Designing a minibinder for a CYTH domain protein

The surface this binder covers is a stretch of β-strands bordered by loops and helices, where aromatic and aliphatic side chains lie among charged ones. It belongs to a CYTH domain-containing protein from Lysinibacillus xylanilyticus.

Target sequence: MAQQLEIEFKNLLTKQQYEHLLQAFNIPENAIHRQTNHYFDTPSQAIRKLQSGLRIRQIDKYFECTLKEKNAEHAHLETTDELTAEQAKKMLAGEGFYAPEVAKRLALFNISLEKLAVFGSLTTDRVEIPYRDGLLVFDHSFYLQCDDYEVEYESKDAIKGNAIFDEFLQQYGIEKRVTDKKIARFMKALQMNN

Starting binder, 91 residues: SSNLSYEERRELYSEMVRELLDIVADFLEDNGYKYYGDDFDFDEFSDELFESDEVQDLLEEFDIDEDDFREYFRENGNKMLDLIYIREIFR

Modelled complex:
């Protein structure tokens, strides 16, 4: 698995919007797949300084290493190596680096592979749906003992993909970059009745 | 109030964390913090953040004791900074 240019559009969802989308698309529970991402950097945060991210993704017994580099506003350059479970285990333990195409990219930036270590992990329940000429993704992510919800649209064309995603958000009444402080204020008002 | 269900309390906590993540992200950007590299001082950042109107409003909104919040942020703040970066890159 090699280098690929990814074009994607993303938007946060409320829990209610996420649940509505699952119902609207008739998503069965067995279409929801759990993945865990382990994120790497050096102590000097050399990957962050390149506005990049490095991860090992696990889905059941499948493992891959990906370096994600920002290319344009909605486009990223992703370099991916598939790993065996043993290779992934060793990399997560800091015992070598077994992602050759990722290593080639990191070498261009003079990043020391032996200094890479996991600094965080994120678990996501993901649904992927063919939609129009692309891929619609519903994510339910878990972190800091809380969760959030997100929709993505992956496209092969930035202009068409943007239009499709805008139409999708409008169809389901989803505002771009929703900050739902209204729910928090409502719940605080309930507490003040105590 | 005391009548909140487990699910309502979990959602309230989740909303607090999501709002706090937004506040921290905005604070980093607005004040020109580079939270990567050797010259980032977490304790100094935390002190300045706690003095912000946005955090004080959040504490009042969610009825959170300031000392409890400071302990929470000491334990979780670096993870929040990491998550903010992960979201920026992978979002």
């Amino acid at each position: 698995m090699a280098q690929q240019l990814e074009i994607e559009f993303k938007n946060l969802l409320t829990k209610q919007q996420y649940e509505h989308l699952l119902q609207a698309f008739n998503i069965p529970e067995n279409a929801i797949h759990r993945q865990t991402n382990h994120y790497f950097d050096t102590p000097s945060q050399a990957i962050r300084k390149l506005q990049s991210g490095l991860r090992i993704r696990q889905i059941d017994k499948y493992f891959e290493c990906t370096l994600k580099e920002k290319n344009a506003e909605h486009a990223h350059l992703e370099t991916t190596d598939e790993l065996t479970a043993e290779q992934a285990k060793k990399m997560l333990a800091g015992e070598g680096f077994y992602a050759p195409e990722v290593a080639k990219r990191l070498a261009l930036f003079n990043i020391s592979l032996e200094k890479l270590a996991v600094f965080g992990s994120l678990t996501t329940d993901r649904v992927e749906i063919p939609y129009r000429d692309g891929l619609l993704v519903f994510d339910h992510s878990f972190y800091l003992q809380c969760d959030d919800y997100e929709v993505e649209y992956e496209s092969k064309d930035a202009i068409k993909g943007n239009a499709i995603f805008d139409e999708f958000l409008q169809q389901y009444g989803i505002e771009k970059r929703v900050t739902d402080k209204k729910i928090a204020r409502f719940m605080k008002a309930l507490q003040m009745n105590n | 109030s005391s009548n909140l269900s487990y699910e309502e309390r979990r959602e309230l906590y989740s909303e607090m964390v999501r709002e706090l993540l937004d506040i921290v992200a905005d604070f980093l950007e607005d004040n020109g913090y580079k939270y990567y590299g050797d010259d980032f001082d977490f304790d100094e950042f935390s002190d300045e953040l706690f003095e912000s109107d946005e955090v004080q409003d959040l504490l009042e909104e969610f009825d959170i004791d300031e000392d409890d919040f400071r302990e929470y942020f000491r334990e979780n703040g670096n993870k929040m900074l990491d998550l903010i970066y992960i979201r920026e890159i992978f979002r």

The binder meets the target mainly through its first and fourth helices, with help from a loop. Each candidate carries substitutions in the template, the best binder so far, and is judged against it. All structures and binding outcomes here are computed, and none has been checked by experiment.

1. The binder is altered by L59M, at a helix 3 leucine with no steady target contact. Its predicted grip stays about as it was. Methionine makes no steady contact either, which probably explains why the swap matters so little. The template is unchanged.

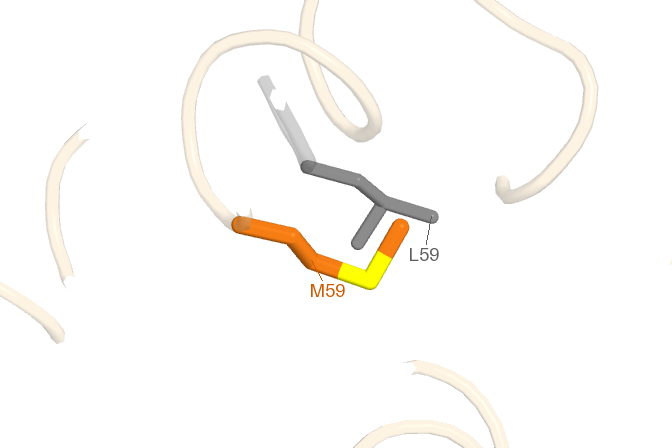
L59M, with no target residue near enough to draw; close-ups show the old side chain in gray, the new one in orange and target residues in blue. Dashes in these pictures mark polar contacts in a single prediction; a bond that most other predictions lack is treated as absent in the text.

2. S14N replaces a helix 1 serine that only grazes the target's C146 and D147. As a result, predicted affinity increases. Asparagine packs against C146 and hydrogen bonds to both the backbone and side chain of D147. Its longer reach and amide group seem to suit this polar edge. This candidate becomes the template.

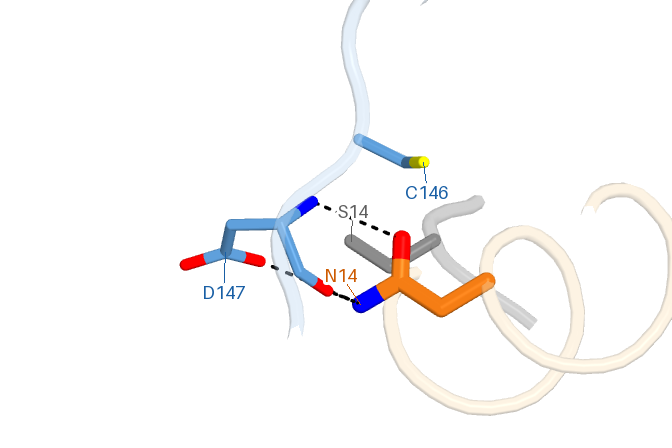
S14N with target residues C146 and D147.

3. Y36H changes a loop tyrosine that rests against the target's R48 and K49. The effect on modelled binding is a reduction. Histidine keeps K49 but loses R48, perhaps because the smaller ring covers less of these long side chains. The substitution is set aside.

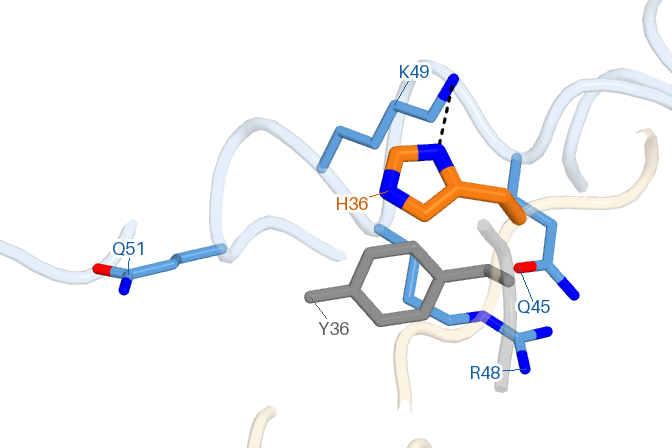
Y36H with target residues Q45, R48, K49 and Q51.

4. F90Y adds a hydroxyl to a helix 4 ring nestled among the target's Y39, G53, L54, R55 and K68. The predicted grip loosens greatly. Tyrosine hydrogen bonds to the backbone of G53 and L54, and the binder's pose shifts. Accommodating a polar tip in this pocket may cost more than those bonds return. F90 stays.

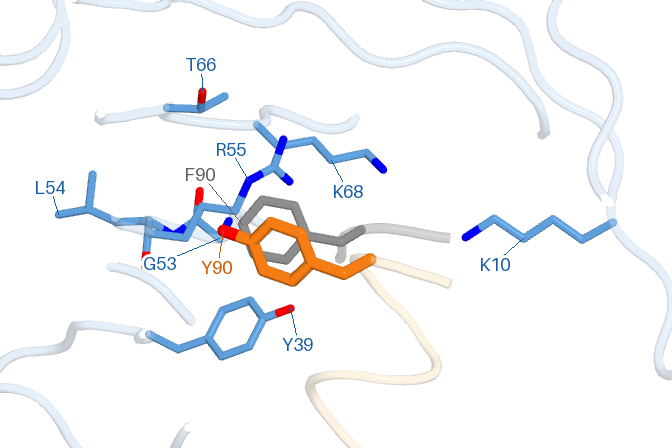
F90Y with target residues including Y39, G53, L54, R55 and K68.

5. With L83K, lysine replaces a helix 4 leucine lying against the target's L122 and Y143. Computed affinity falls sharply. Lysine still touches Y143 and forms a salt bridge with the target's D148, but loses L122. A charge is probably a poor fit for this hydrophobic patch, even with a partner nearby. The template keeps L83.

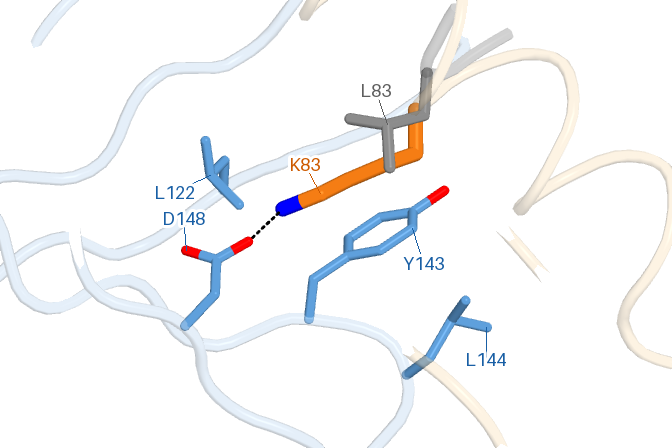
L83K with target residues L122, Y143, L144 and D148.

6. D82S alters a helix 4 aspartate that forms a salt bridge with the target's R48 and packs against its F119. The effect on predicted binding is a decline. Serine retains F119 but cannot pair charges with R48, the likely cost. The candidate is dropped.

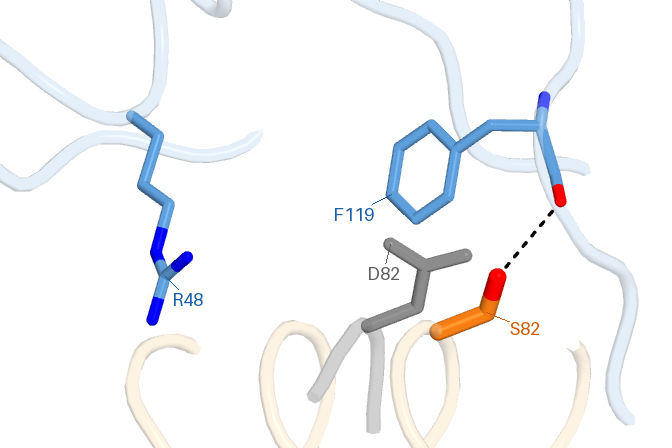
D82S with target residues R48 and F119.

7. The binder is altered by E11P, at a helix 1 glutamate that just brushes the target's Q16. Its modelled hold weakens. Proline makes no steady target contact, and so small a loss hardly explains the result. Lacking a backbone NH, proline may disturb the helix. E11 remains.

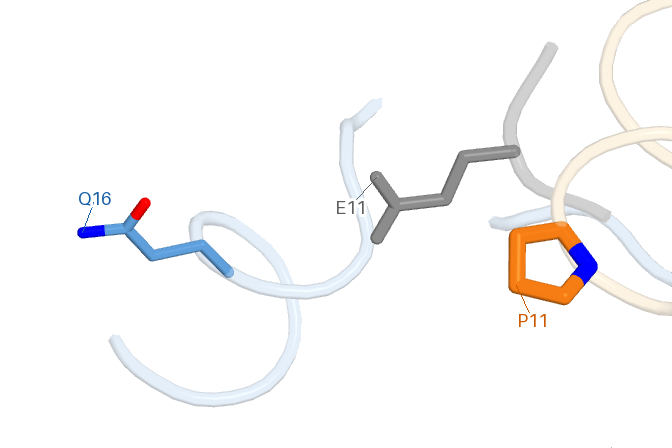
E11P with target residue Q16.

8. D82I puts isoleucine in place of the aspartate that touches the target's R48 and F119. Predicted affinity drops steeply. Isoleucine keeps F119 and, like serine, gives up the salt bridge, although the binder's E88 now pairs with R48. Packing and hydrogen bonding also slip elsewhere, so branched bulk may add to the cost of the missing charge. D82 is kept.

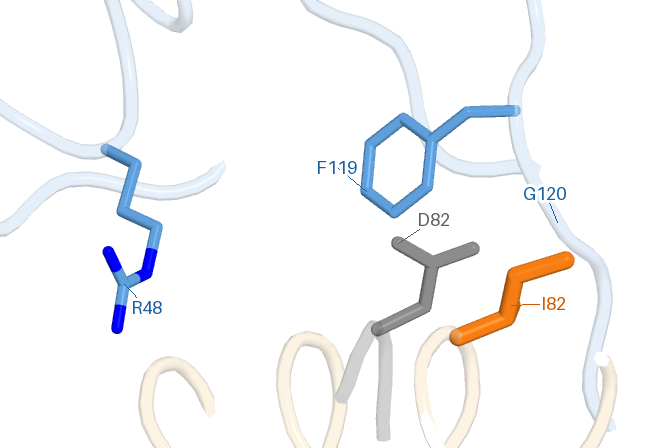
D82I with target residues R48, F119 and G120.

9. R18W/Y36H changes a helix 1 arginine that leans on the target's L12, along with the loop tyrosine on its R48 and K49. The effect on computed binding is an improvement. The pose shifts, and W18 hydrogen bonds to the target's Y143 while packing against D148, I183, A184 and M187. H36 only skims the target's Q45, and the salt bridge from binder D82 disappears. Since Y36H alone is unfavorable, the broad, mostly hydrophobic footprint of tryptophan is a plausible explanation, though R18W is not tested alone. Both substitutions enter the template.

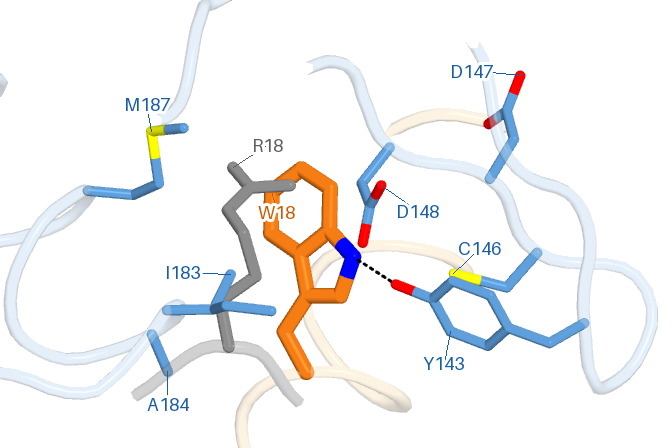
R18W with target residues including Y143, D148, I183, A184 and M187.

10. R87F replaces a helix 4 arginine that packs and hydrogen bonds with the target's Y143 and forms a salt bridge with its D148. The predicted grip tightens. Phenylalanine keeps only the packing on Y143, while the binder's L83 gains contact with target L144, and its D22 with target I183. A nonpolar neighbor may suit Y143 better than a charge that must shed water to bind. This is the new template.

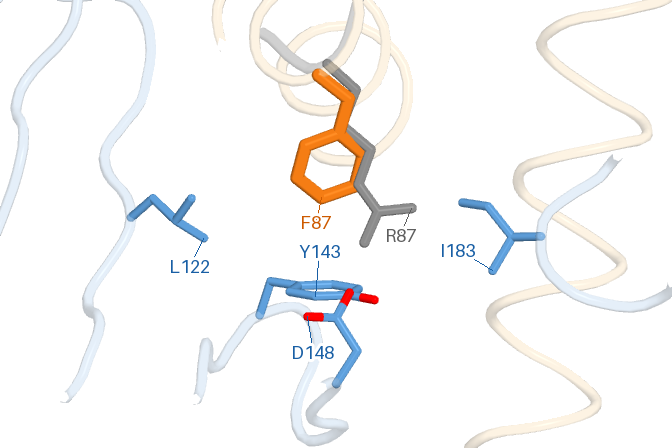
R87F with target residues L122, Y143, D148 and I183.

11. F90W enlarges the ring that sits among the target's Y39, G53, R55 and K68. Modelled affinity holds roughly steady. Tryptophan preserves those contacts and the backbone hydrogen bond to target K10, and also reaches L54. The pocket seems to have room, which suggests that tyrosine's problem is its hydroxyl more than its size. The template retains F90.

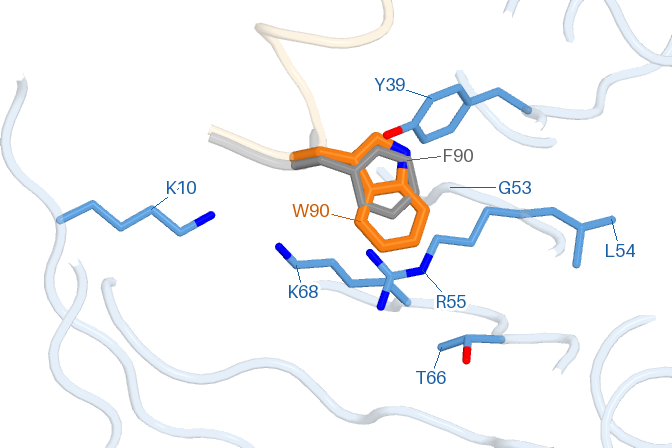
F90W with target residues including K10, Y39, L54, R55 and K68.

12. E61K reverses the charge of a helix 3 residue in glancing contact with the target's K188. The effect on predicted binding is about neutral. The new lysine sits near the like charge of K188, but flexible side chains at the rim can probably tolerate this. It is not carried forward.

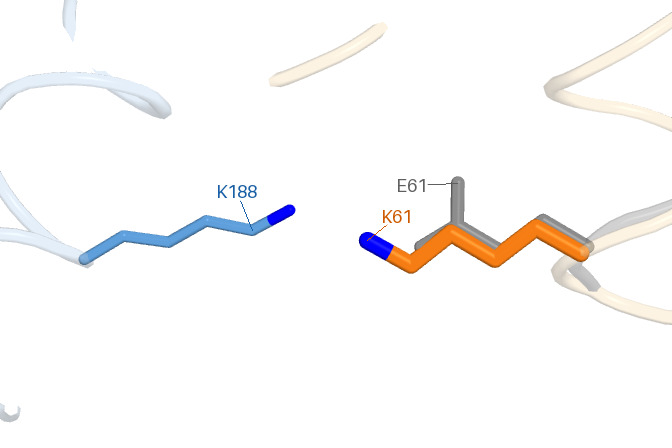
E61K with target residue K188.

13. The binder is altered by W18R/D26E, both in helix 1. The tryptophan spans the target's Y143, D148, I183, A184 and M187, and the aspartate pairs with its K182. The computed grip slackens. R18 trades those contacts for a hydrogen bond to the backbone of target D147, and E26 switches to target R185. Lost tryptophan packing would fit candidate 9, but the two substitutions cannot be separated here. Neither is kept.

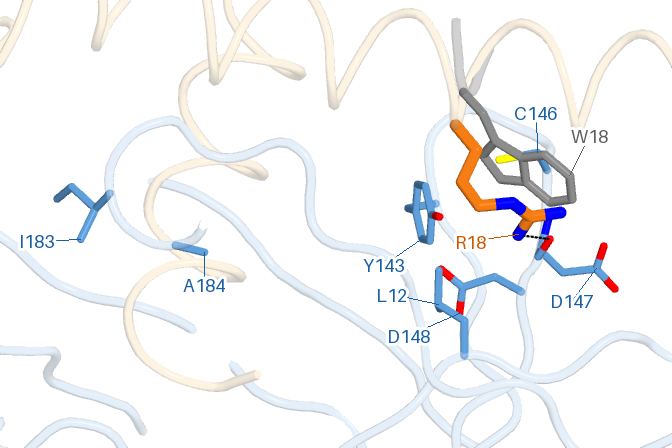
W18R with target residues including Y143, D147, I183 and A184.

14. Y72Q/L83R changes two helix 4 residues: a tyrosine that grazes the target's L144, and the leucine now packed against its Y143 and L144. Predicted affinity decreases greatly. The binder cannot be placed reliably, so there are no new contacts to interpret. A positive charge at binder position 83 recalls L83K, but Y72Q may contribute too. The template stands.

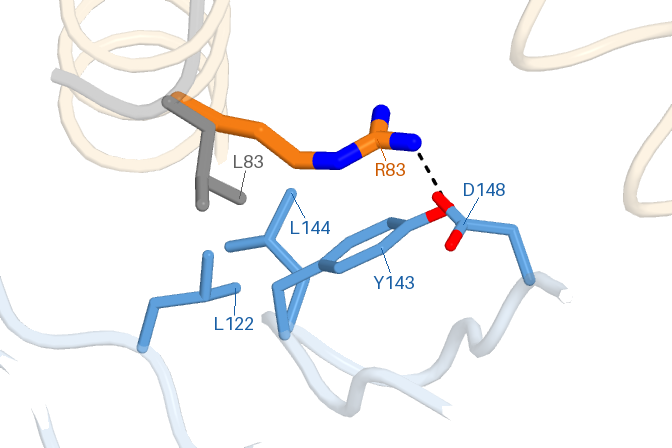
L83R with target residues L122, Y143, L144 and D148.

15. F87M exchanges the ring lying against the target's Y143 for a flexible nonpolar chain. The effect on modelled binding is negligible. Methionine also packs on Y143, suggesting that this position needs hydrophobic contact more than aromaticity. F87 stays.

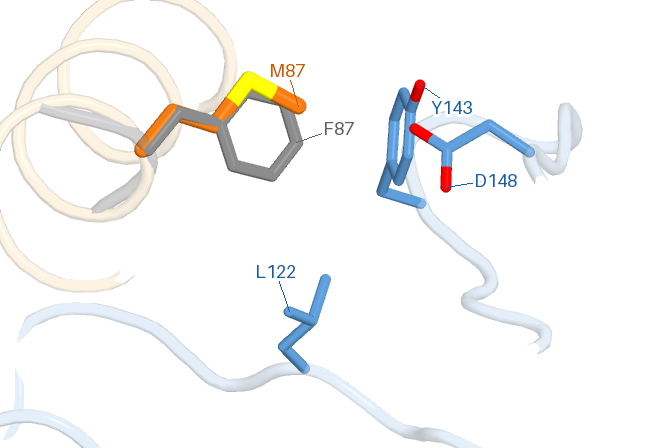
F87M with target residues L122, Y143 and D148.

16. G37M/M80Y changes a loop glycine whose backbone hydrogen bonds to that of the target's P43, and a helix 4 methionine resting on its L144. The predicted grip is much as before. M37 packs against target Q45 in place of the backbone bond, and Y80 keeps L144. Both positions may be tolerant, or their effects may cancel. Neither substitution is adopted.

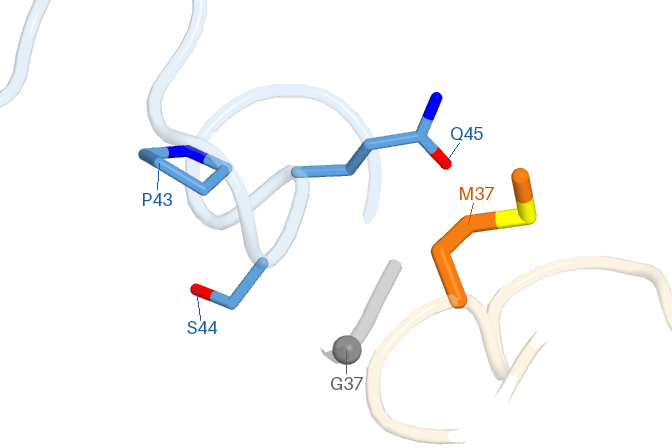
G37M with target residues P43, S44 and Q45.

The best design is candidate 10, which carries S14N/R18W/Y36H/R87F. It is predicted to bind far better than the starting binder, and its modelled interface is a confident one.

Final binder: SSNLSYEERRELYNEMVWELLDIVADFLEDNGYKYHGDDFDFDEFSDELFESDEVQDLLEEFDIDEDDFREYFRENGNKMLDLIYIFEIFR

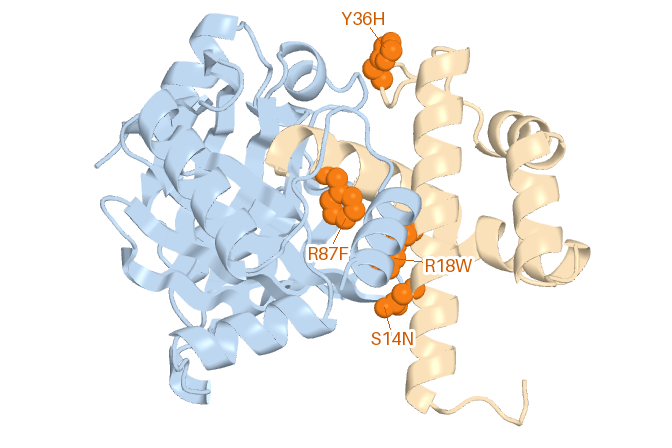
The final complex, with the target in pale blue, the binder in pale orange and side chains that differ from the start as orange spheres.

The predictions favor a binder that surrounds the target's Y143 and L144 with nonpolar side chains: leucine at binder position 83 and phenylalanine or methionine at 87, supported by V17 and M80. Binder position 90 suits phenylalanine or tryptophan in the pocket by the target's Y39, R55 and K68. Tryptophan at binder position 18, reaching the target's I183, A184 and M187, also appears favorable, though the evidence comes only from paired substitutions.

At the polar edges, the models prefer asparagine at binder position 14, hydrogen bonding to the target's D147. Aspartate at 82 fares better than serine or isoleucine, although in the final model it is the binder's E88 that pairs with target R48. They argue against a positive charge at binder position 83, tyrosine at 90, proline at 11 and Y36H on its own. Above all, a new salt bridge or hydrogen bond is not expected to make up for placing a polar group where this target offers nonpolar packing.